# Mutating a nanobody against a Sphingomonas DUF6894 protein

The starting design was a 123-residue nanobody (VHH) that met its target, a DUF6894 domain-containing protein from Sphingomonas, mainly through CDR3. Nothing was tested at the bench, so all structures and binding effects here are computational predictions.

Target (possibly one domain of the protein): MRYFFHINDGKDLRDSVGVEFASTHEARLQAVQTAGALIADNAHQFWAAEEWSMVVTDADNLILFMLTFNGTMAPAAEQLIRLPQHFLPQIGIPRSGA

Starting nanobody: QVQLQESGGGLVQAGGSLRLSCTTSGLDLSNRAISWFRQAPGEEREFVGAIKYSDGSTDYADSVKGRFTISRDNAKNTFYLQMNSLKTEDTAVYYCAASAGPTYRGRNFITYWGQGTQVTVSS

Predicted starting complex, target first:
Amino acid sequence: MRYFFHINDGKDLRDSVGVEFASTHEARLQAVQTAGALIADNAHQFWAAEEWSMVVTDADNLILFMLTFNGTMAPAAEQLIRLPQHFLPQIGIPRSGA
Amino acid sequence: QVQLQESGGGLVQAGGSLRLSCTTSGLDLSNRAISWFRQAPGEEREFVGAIKYSDGSTDYADSVKGRFTISRDNAKNTFYLQMNSLKTEDTAVYYCAASAGPTYRGRNFITYWGQGTQVTVSS
Repeated sequence: MRYFFHINDGKDLRDSVGVEFASTHEARLQAVQTAGALIADNAHQFWAAEEWSMVVTDADNLILFMLTFNGTMAPAAEQLIRLPQHFLPQIGIPRSGA
Repeated sequence: QVQLQESGGGLVQAGGSLRLSCTTSGLDLSNRAISWFRQAPGEEREFVGAIKYSDGSTDYADSVKGRFTISRDNAKNTFYLQMNSLKTEDTAVYYCAASAGPTYRGRNFITYWGQGTQVTVSS
């Protein structure tokens, strides 16, 4: 099946060519590897846009899956948000002390 | 700094041959392909062929299969496009390109481009 990889990195980059993969599983793996490499190669530009996205479609523009990457700056000024030190992310793990 | 530098373009008669070169520097190629794209006036850049750095495997657009061959030097810093049996429709600016990862056929997968070299095929 032919998969079309449309990218938005602040500009809309349509894929008119596509790539053949034997399965959707293979297409998803390649999408992740490709997105990671594109972001890494263009790291100096990543913060110029609000979102980086890859939308993967078939030949009829049916969306099959999508990837999104976002960076968020902390609020400026005197109000700082801190990650809680005593946060318990898993149910059933006791927190001792402090 | 990443650089891709093409050379070897020029004027050639139909049926003739030409060899383009691409010298790469400043880039780890281990998970990439080196690709050739071409652009005729008023058209989008189209895929011509690629060589995966990891295993040297090659892939070609249908329009050039059997006529064009991609190879690399022993140091693997220089890549070649041997163009045989040239046709007037092969006239274009030819670009060397490096893919971001293992996928290389579409322009959206390319992160580094050379400046291009003109190939003109006269009848």

Numbering runs sequentially along each chain rather than by an antibody scheme. Arg32 in the nanobody's CDR1 formed a salt bridge with Asp41 on a target helix. In CDR3, Thr111 hydrogen-bonded to that aspartate, Tyr112 lay against it, and Ala100 rested on the helix's Ala37 and Leu38.

Further along, nanobody Thr103 touched target Val19 and hydrogen-bonded to Gln30. Asn108 bonded to the backbone of target Phe5 and Leu13 while contacting Ile7 and Leu13, and Phe109 sat between strand residues Phe5 and Val19 and helical Thr34. This design was the first baseline, the best so far against which a variant was compared.

## p.Thr103Asn

The CDR3 mutation p.Thr103Asn left predicted stability essentially unchanged. Asparagine gave up threonine's hydrogen bond to target Gln30 and only grazed Val19 and Thr34, suggesting that the original contacts contributed little. The baseline stayed.

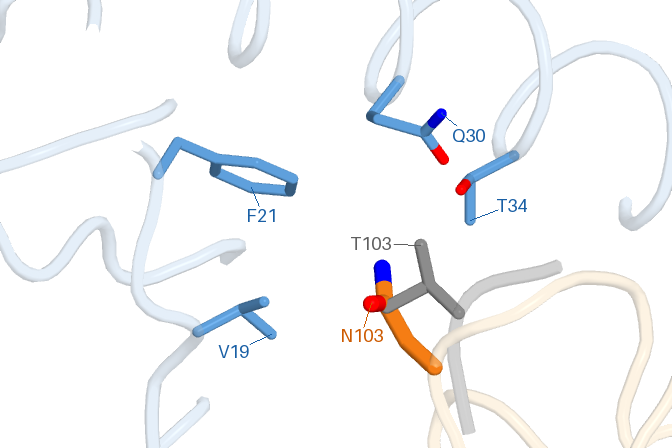
p.Thr103Asn beside target Val19, Phe21, Gln30 and Thr34, with the old side chain gray, the new one orange and target residues blue. Each close-up shows one of several predicted models, with close polar atoms joined by dashes; the text goes by what most predictions agree on, which may be fewer bonds.

## p.Ile110Val

With p.Ile110Val, also in CDR3, the complex was predicted to be about as stable as before. Neither side chain made lasting contact with the target, so removing one carbon presumably mattered little. It was not adopted here.

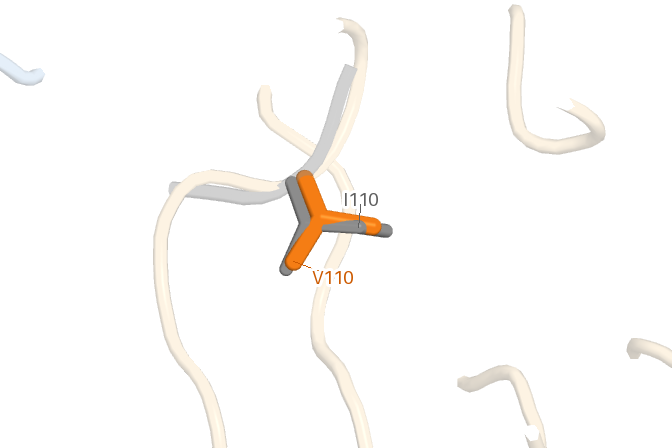
p.Ile110Val, with no target residue near enough to draw.

## p.Arg32Tyr

In CDR1, p.Arg32Tyr was predicted to destabilize the complex severely and was discarded. Tyrosine lacks the positive charge that paired arginine with target Asp41. No reliable binding orientation emerged, hinting that this salt bridge anchored the nanobody.

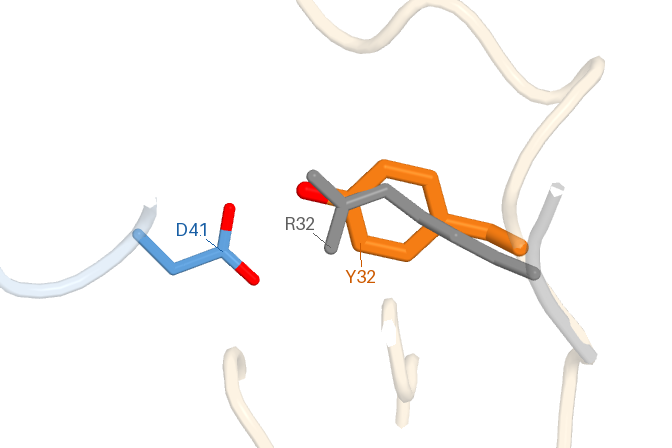
p.Arg32Tyr overlaid on the baseline pose, near target Asp41.

## p.Arg32Leu

For p.Arg32Leu, the prediction was a large destabilization, and the nanobody's placement was uncertain. Leucine offers neither charge nor hydrogen bonding to target Asp41, a likely reason it could not stand in for arginine. Arg32 stayed.

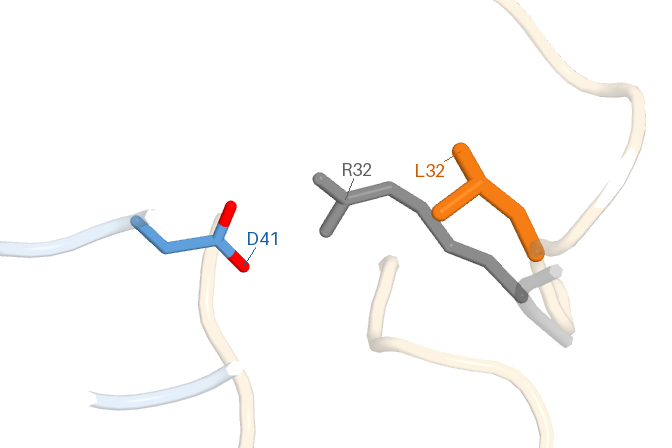
p.Arg32Leu superimposed on the baseline pose, with target Asp41.

## p.Phe109Arg

The mutation p.Phe109Arg was predicted to destabilize the complex and was dropped. Phenylalanine had nestled among target Phe5, Val19 and Thr34, a largely nonpolar patch where burying a charge would probably be costly. The arginine's own contacts could not be established.

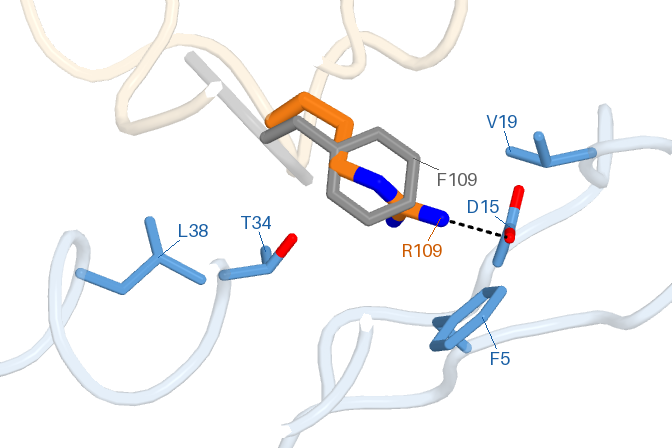
p.Phe109Arg with target Phe5, Asp15, Val19, Thr34 and Leu38.

## p.Asn108Tyr

Destabilization was predicted for p.Asn108Tyr, leaving the baseline in place. Asparagine's compact amide had bonded to the backbone of target Phe5 and Leu13. A bulky phenol probably could not reproduce that geometry, although the variant gave no dependable structure to check.

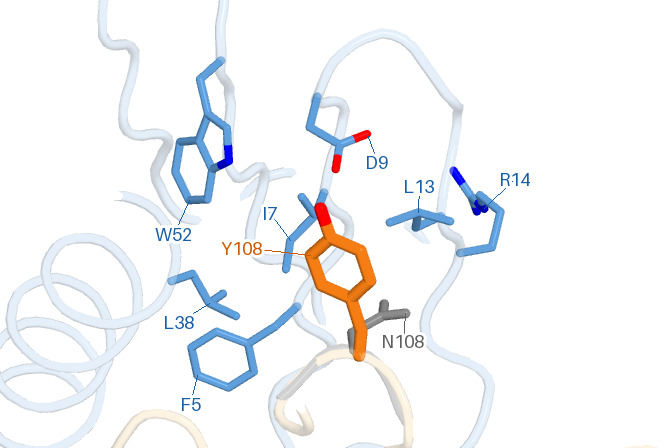
p.Asn108Tyr laid over the baseline pose, near target Phe5, Ile7, Leu13 and Arg14.

## p.Gly106Ser, p.Ile110Val, p.Thr111Ser and p.Tyr112Phe

Together, the CDR3 mutations p.Gly106Ser, p.Ile110Val, p.Thr111Ser and p.Tyr112Phe were predicted to stabilize the complex greatly, and this variant became the baseline. Where glycine had made no persistent contact, Ser106 hydrogen-bonded to Asp15 in a target loop. Val110 brushed target Leu38, while Ser111 and Phe112 preserved their predecessors' interactions with Asp41. Nanobody Asn108 lost its packing against Leu13.

The new hydrogen bond is a plausible contributor, but no single mutation can be credited. Only p.Ile110Val had been tried alone, with no clear effect.

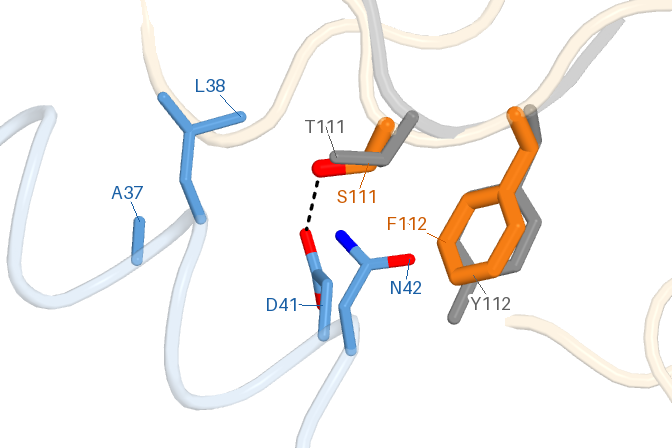
p.Thr111Ser and p.Tyr112Phe beside target Ala37, Leu38, Asp41 and Asn42.

## p.Ala100Glu, p.Gly101Val, p.Asn108Phe and p.Phe112His

Combining p.Ala100Glu, p.Gly101Val, p.Asn108Phe and p.Phe112His was predicted to destabilize the complex sharply, so none was kept. The nanobody could not be placed reliably. Glutamate added charge where alanine had met target Ala37 and Leu38, and valine added bulk near Ala37. Phe108 lacked the amide that had bonded to the target backbone, and histidine changed the ring facing Asp41. Any of these could have contributed.

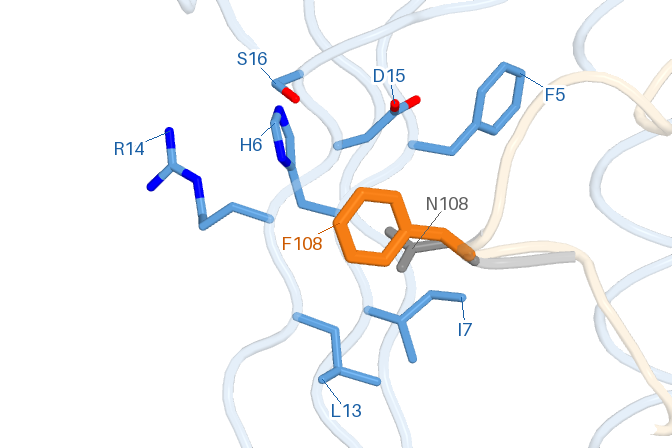
p.Asn108Phe with target Phe5, Ile7 and the Leu13 to Ser16 loop segment.

## p.Phe109Tyr

Adding a hydroxyl through p.Phe109Tyr was predicted to destabilize the complex, and phenylalanine was retained. Tyrosine still lay against target Phe5 and Val19 and gained a hydrogen bond to Asp15, but it left Thr34. Elsewhere, nanobody Thr103 lost its bond to Gln30 and Asn108 regained contact with Leu13. The extra polar interaction apparently did not make up for the altered fit against the helix.

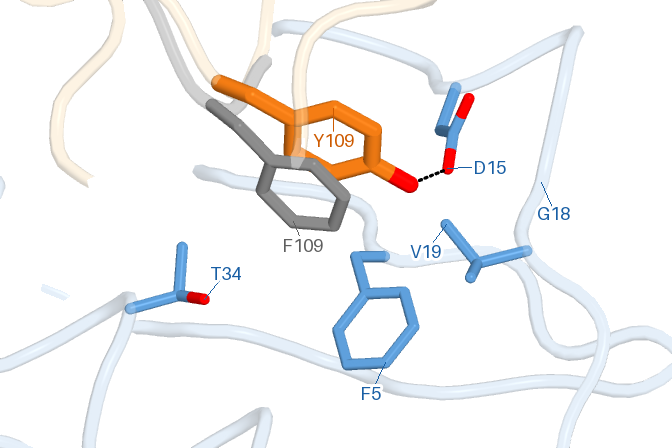
p.Phe109Tyr among target Phe5, Asp15, Gly18, Val19 and Thr34.

## p.Arg32Thr

A major destabilization was computed for p.Arg32Thr, which was set aside. Threonine can hydrogen-bond, but it is short and neutral and cannot recreate the salt bridge to target Asp41. The binding orientation was again unresolved.

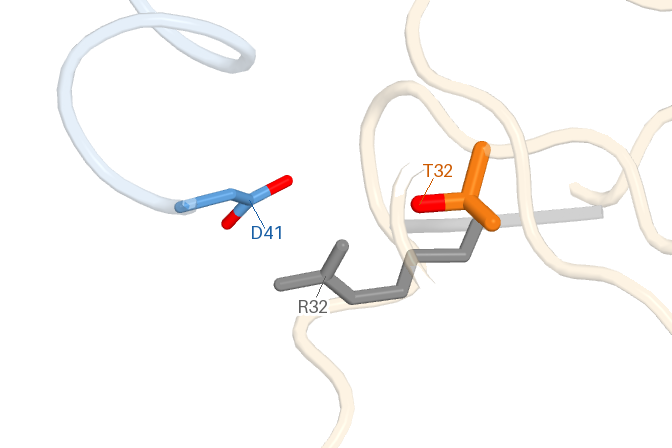
p.Arg32Thr near target Asp41.

## p.Thr103Ile

The mutation p.Thr103Ile was predicted to stabilize the complex and joined the baseline. Isoleucine traded threonine's hydrogen bond to target Gln30 for packing against Gln30 and Val19. Nanobody Ser106 also picked up contact with Val17, and Asn108 with Leu13. Given the neutral asparagine result, this spot seemed to value nonpolar surface more than a hydrogen bond.

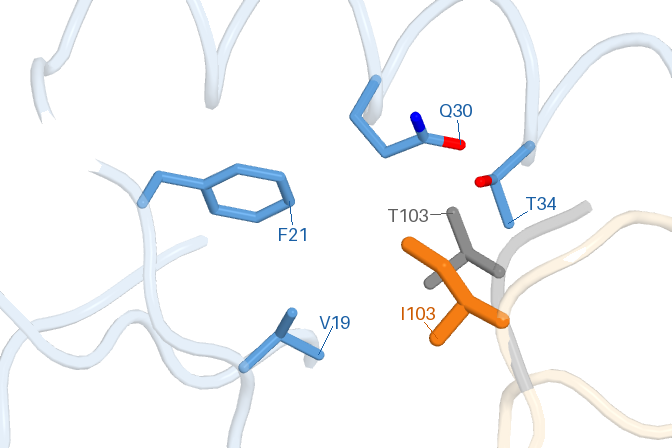
p.Thr103Ile beside target Val19, Phe21, Gln30 and Thr34.

## p.Ile103Leu, p.Ser106Asp, p.Arg107Tyr and p.Phe109Ile

As a group, p.Ile103Leu, p.Ser106Asp, p.Arg107Tyr and p.Phe109Ile were predicted to destabilize the complex heavily and were rejected. The nanobody shifted, with Leu103 moving from target Val19 and Gln30 to Phe5 and Thr34. Asp106 put a negative charge near target Asp15, formerly serine's hydrogen-bond partner. Tyr107 lost arginine's light touch on Arg14, and Ile109 only skimmed Ile7 and Leu38.

Nanobody Pro102 and Arg105 found new contacts, but Ala100 left target Ala37, and Asn108 lost Ile7 and its bond to Phe5. Repulsion and the missing aromatic ring are both plausible causes.

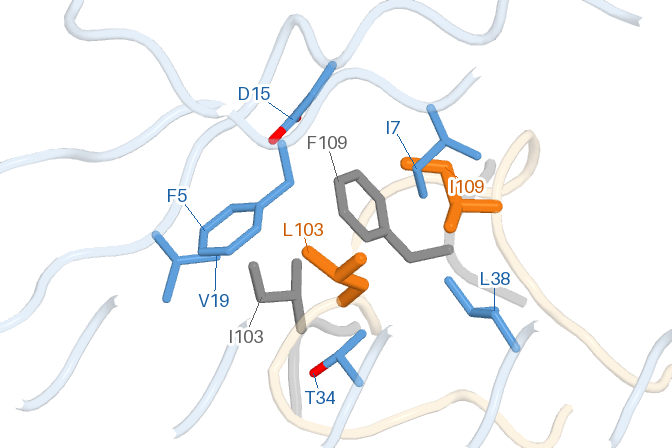
p.Ile103Leu and p.Phe109Ile, with the old nanobody overlaid on the new pose, near target Phe5, Ile7, Val19, Thr34 and Leu38.

## p.Arg32Ser

With p.Arg32Ser, the complex was predicted to be greatly destabilized, and no trustworthy arrangement was found. Aromatic, aliphatic and small polar replacements had thus all fared alike, pointing to the lost salt bridge with target Asp41. The baseline held.

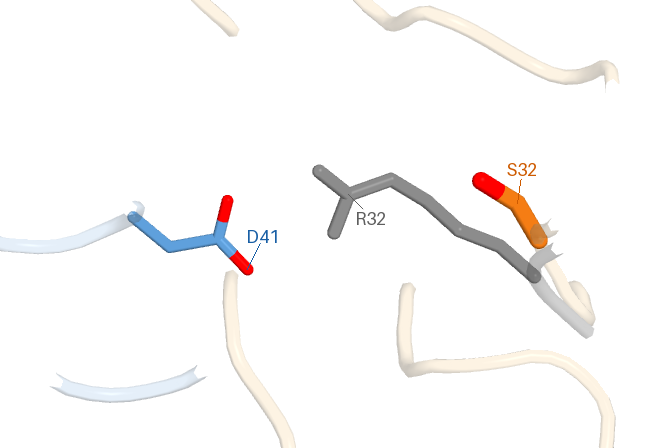
p.Arg32Ser placed on the baseline pose, with target Asp41.

## p.Arg32Lys, p.Ser106His, p.Phe109Val and p.Phe112Arg

The set p.Arg32Lys, p.Ser106His, p.Phe109Val and p.Phe112Arg was predicted to destabilize the complex strongly and went no further. Lysine kept the charge that had paired with target Asp41, and Arg112 added another where a ring had lain. Histidine replaced the serine bonded to Asp15, and valine shrank the side chain facing Phe5, Val19 and Thr34. With the placement uncertain and the mutations mixed, whether lysine alone would serve remained open.

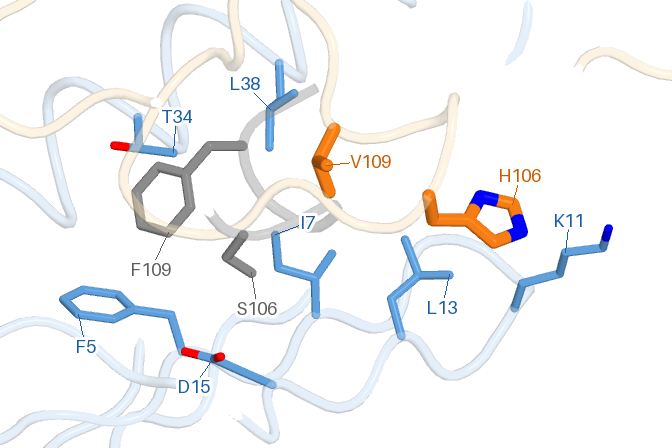
p.Phe109Val and p.Ser106His near target Phe5, Ile7, Leu13, Asp15, Thr34 and Leu38.

## p.Ser106Leu

Stabilization was predicted for p.Ser106Leu, which became the baseline. Serine had bonded to target Asp15 and touched Val17. Leucine gave up that bond but spread across Phe5, Asp15, Val17, Gly18 and Val19, where loop meets strands. Covering this surface apparently outweighed the lost bond, even though nanobody Asn108 let go of Ile7 and Phe109 of Val19.

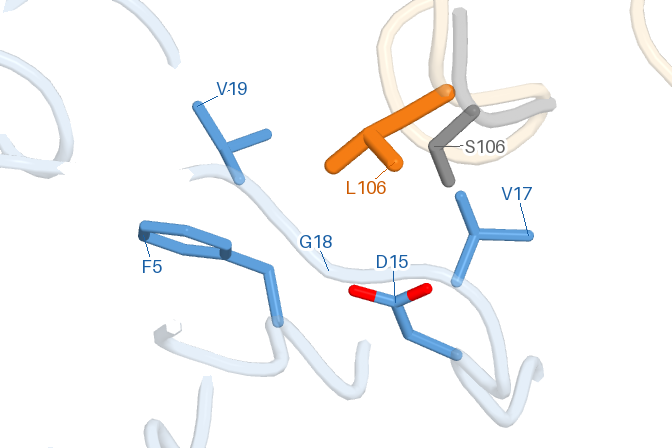
p.Ser106Leu against target Phe5, Asp15, Val17, Gly18 and Val19.

## p.Leu106Trp

Enlarging that side chain with p.Leu106Trp was predicted to destabilize the complex dramatically, so leucine stayed. Tryptophan contacted target Arg14, Asp15 and Val17 but lost Phe5, Gly18 and Val19. Nanobody Arg107 and Asn108 also lost their hydrogen bonds to the backbone of Arg14 and Phe5, respectively. The indole was probably too large for leucine's niche and disturbed its neighbors.

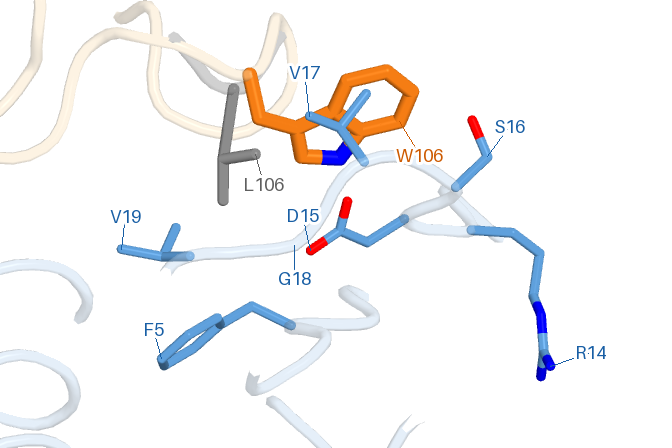
p.Leu106Trp with target Phe5 and the stretch from Arg14 to Val19.

## p.Phe109Glu

The mutation p.Phe109Glu was predicted to destabilize the complex substantially and was not retained. Phenylalanine had by then settled against target Phe5, Ile7 and Thr34, whereas glutamate reached only Thr34. As with arginine, a charge seemed ill suited to this hydrophobic patch.

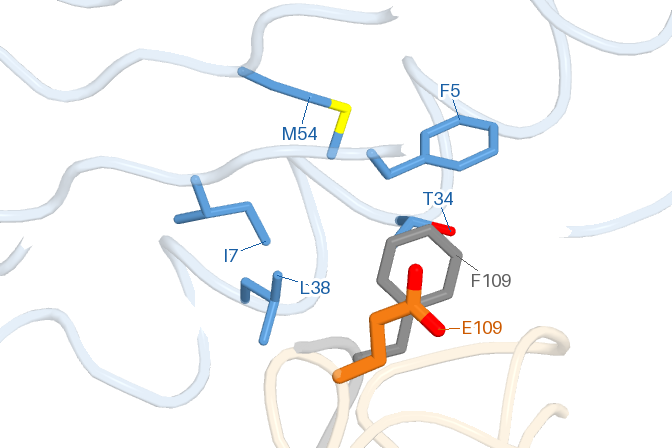
p.Phe109Glu among target Phe5, Ile7, Thr34, Leu38 and Met54.

## The resulting design

The best design carried p.Thr103Ile, p.Gly106Leu (by way of serine), p.Ile110Val, p.Thr111Ser and p.Tyr112Phe. It was predicted to form a far more stable complex than the starting nanobody, with a confidently modelled interface that included a hydrogen bond from framework Glu44 to target Ser16.

Final nanobody: QVQLQESGGGLVQAGGSLRLSCTTSGLDLSNRAISWFRQAPGEEREFVGAIKYSDGSTDYADSVKGRFTISRDNAKNTFYLQMNSLKTEDTAVYYCAASAGPIYRLRNFVSFWGQGTQVTVSS

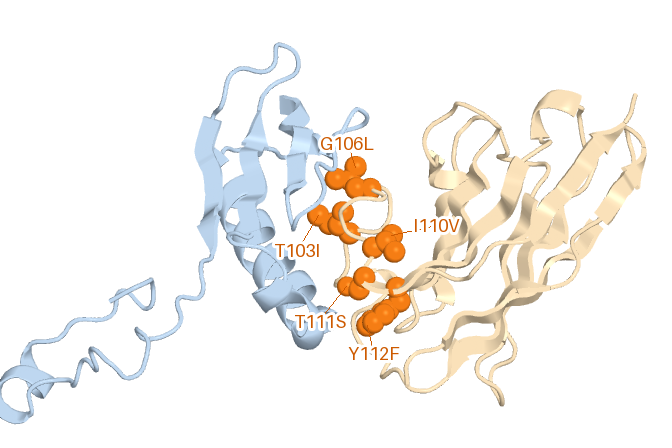
The whole final complex, with the target pale blue, the nanobody pale orange and side chains that differ from the start as orange spheres.

## What this target wants from a binder

The predictions favored arginine at nanobody position 32, paired with target Asp41. Ser111 and Phe112 flanked that aspartate, and Ala100 rested on Ala37 and Leu38, though these were never varied alone. Position 108 favored asparagine, whose amide bonded to the backbone of target Phe5 and Leu13.

Around these polar anchors, the predictions favored well-fitted hydrophobic side chains: isoleucine at 103, finally against target Phe21 and Gln30; leucine at 106, across Phe5 and the loop leading to Val19; and phenylalanine at 109, against Phe5, Ile7 and Thr34. At 103 and 106, packing appeared to be worth more than a hydrogen bond.

They disfavored neutral residues at 32, an aromatic ring at 108, tryptophan at 106, and a charge or even an added hydroxyl at 109. An acidic side chain beside target Asp15 also looked risky, although it was seen only alongside other mutations.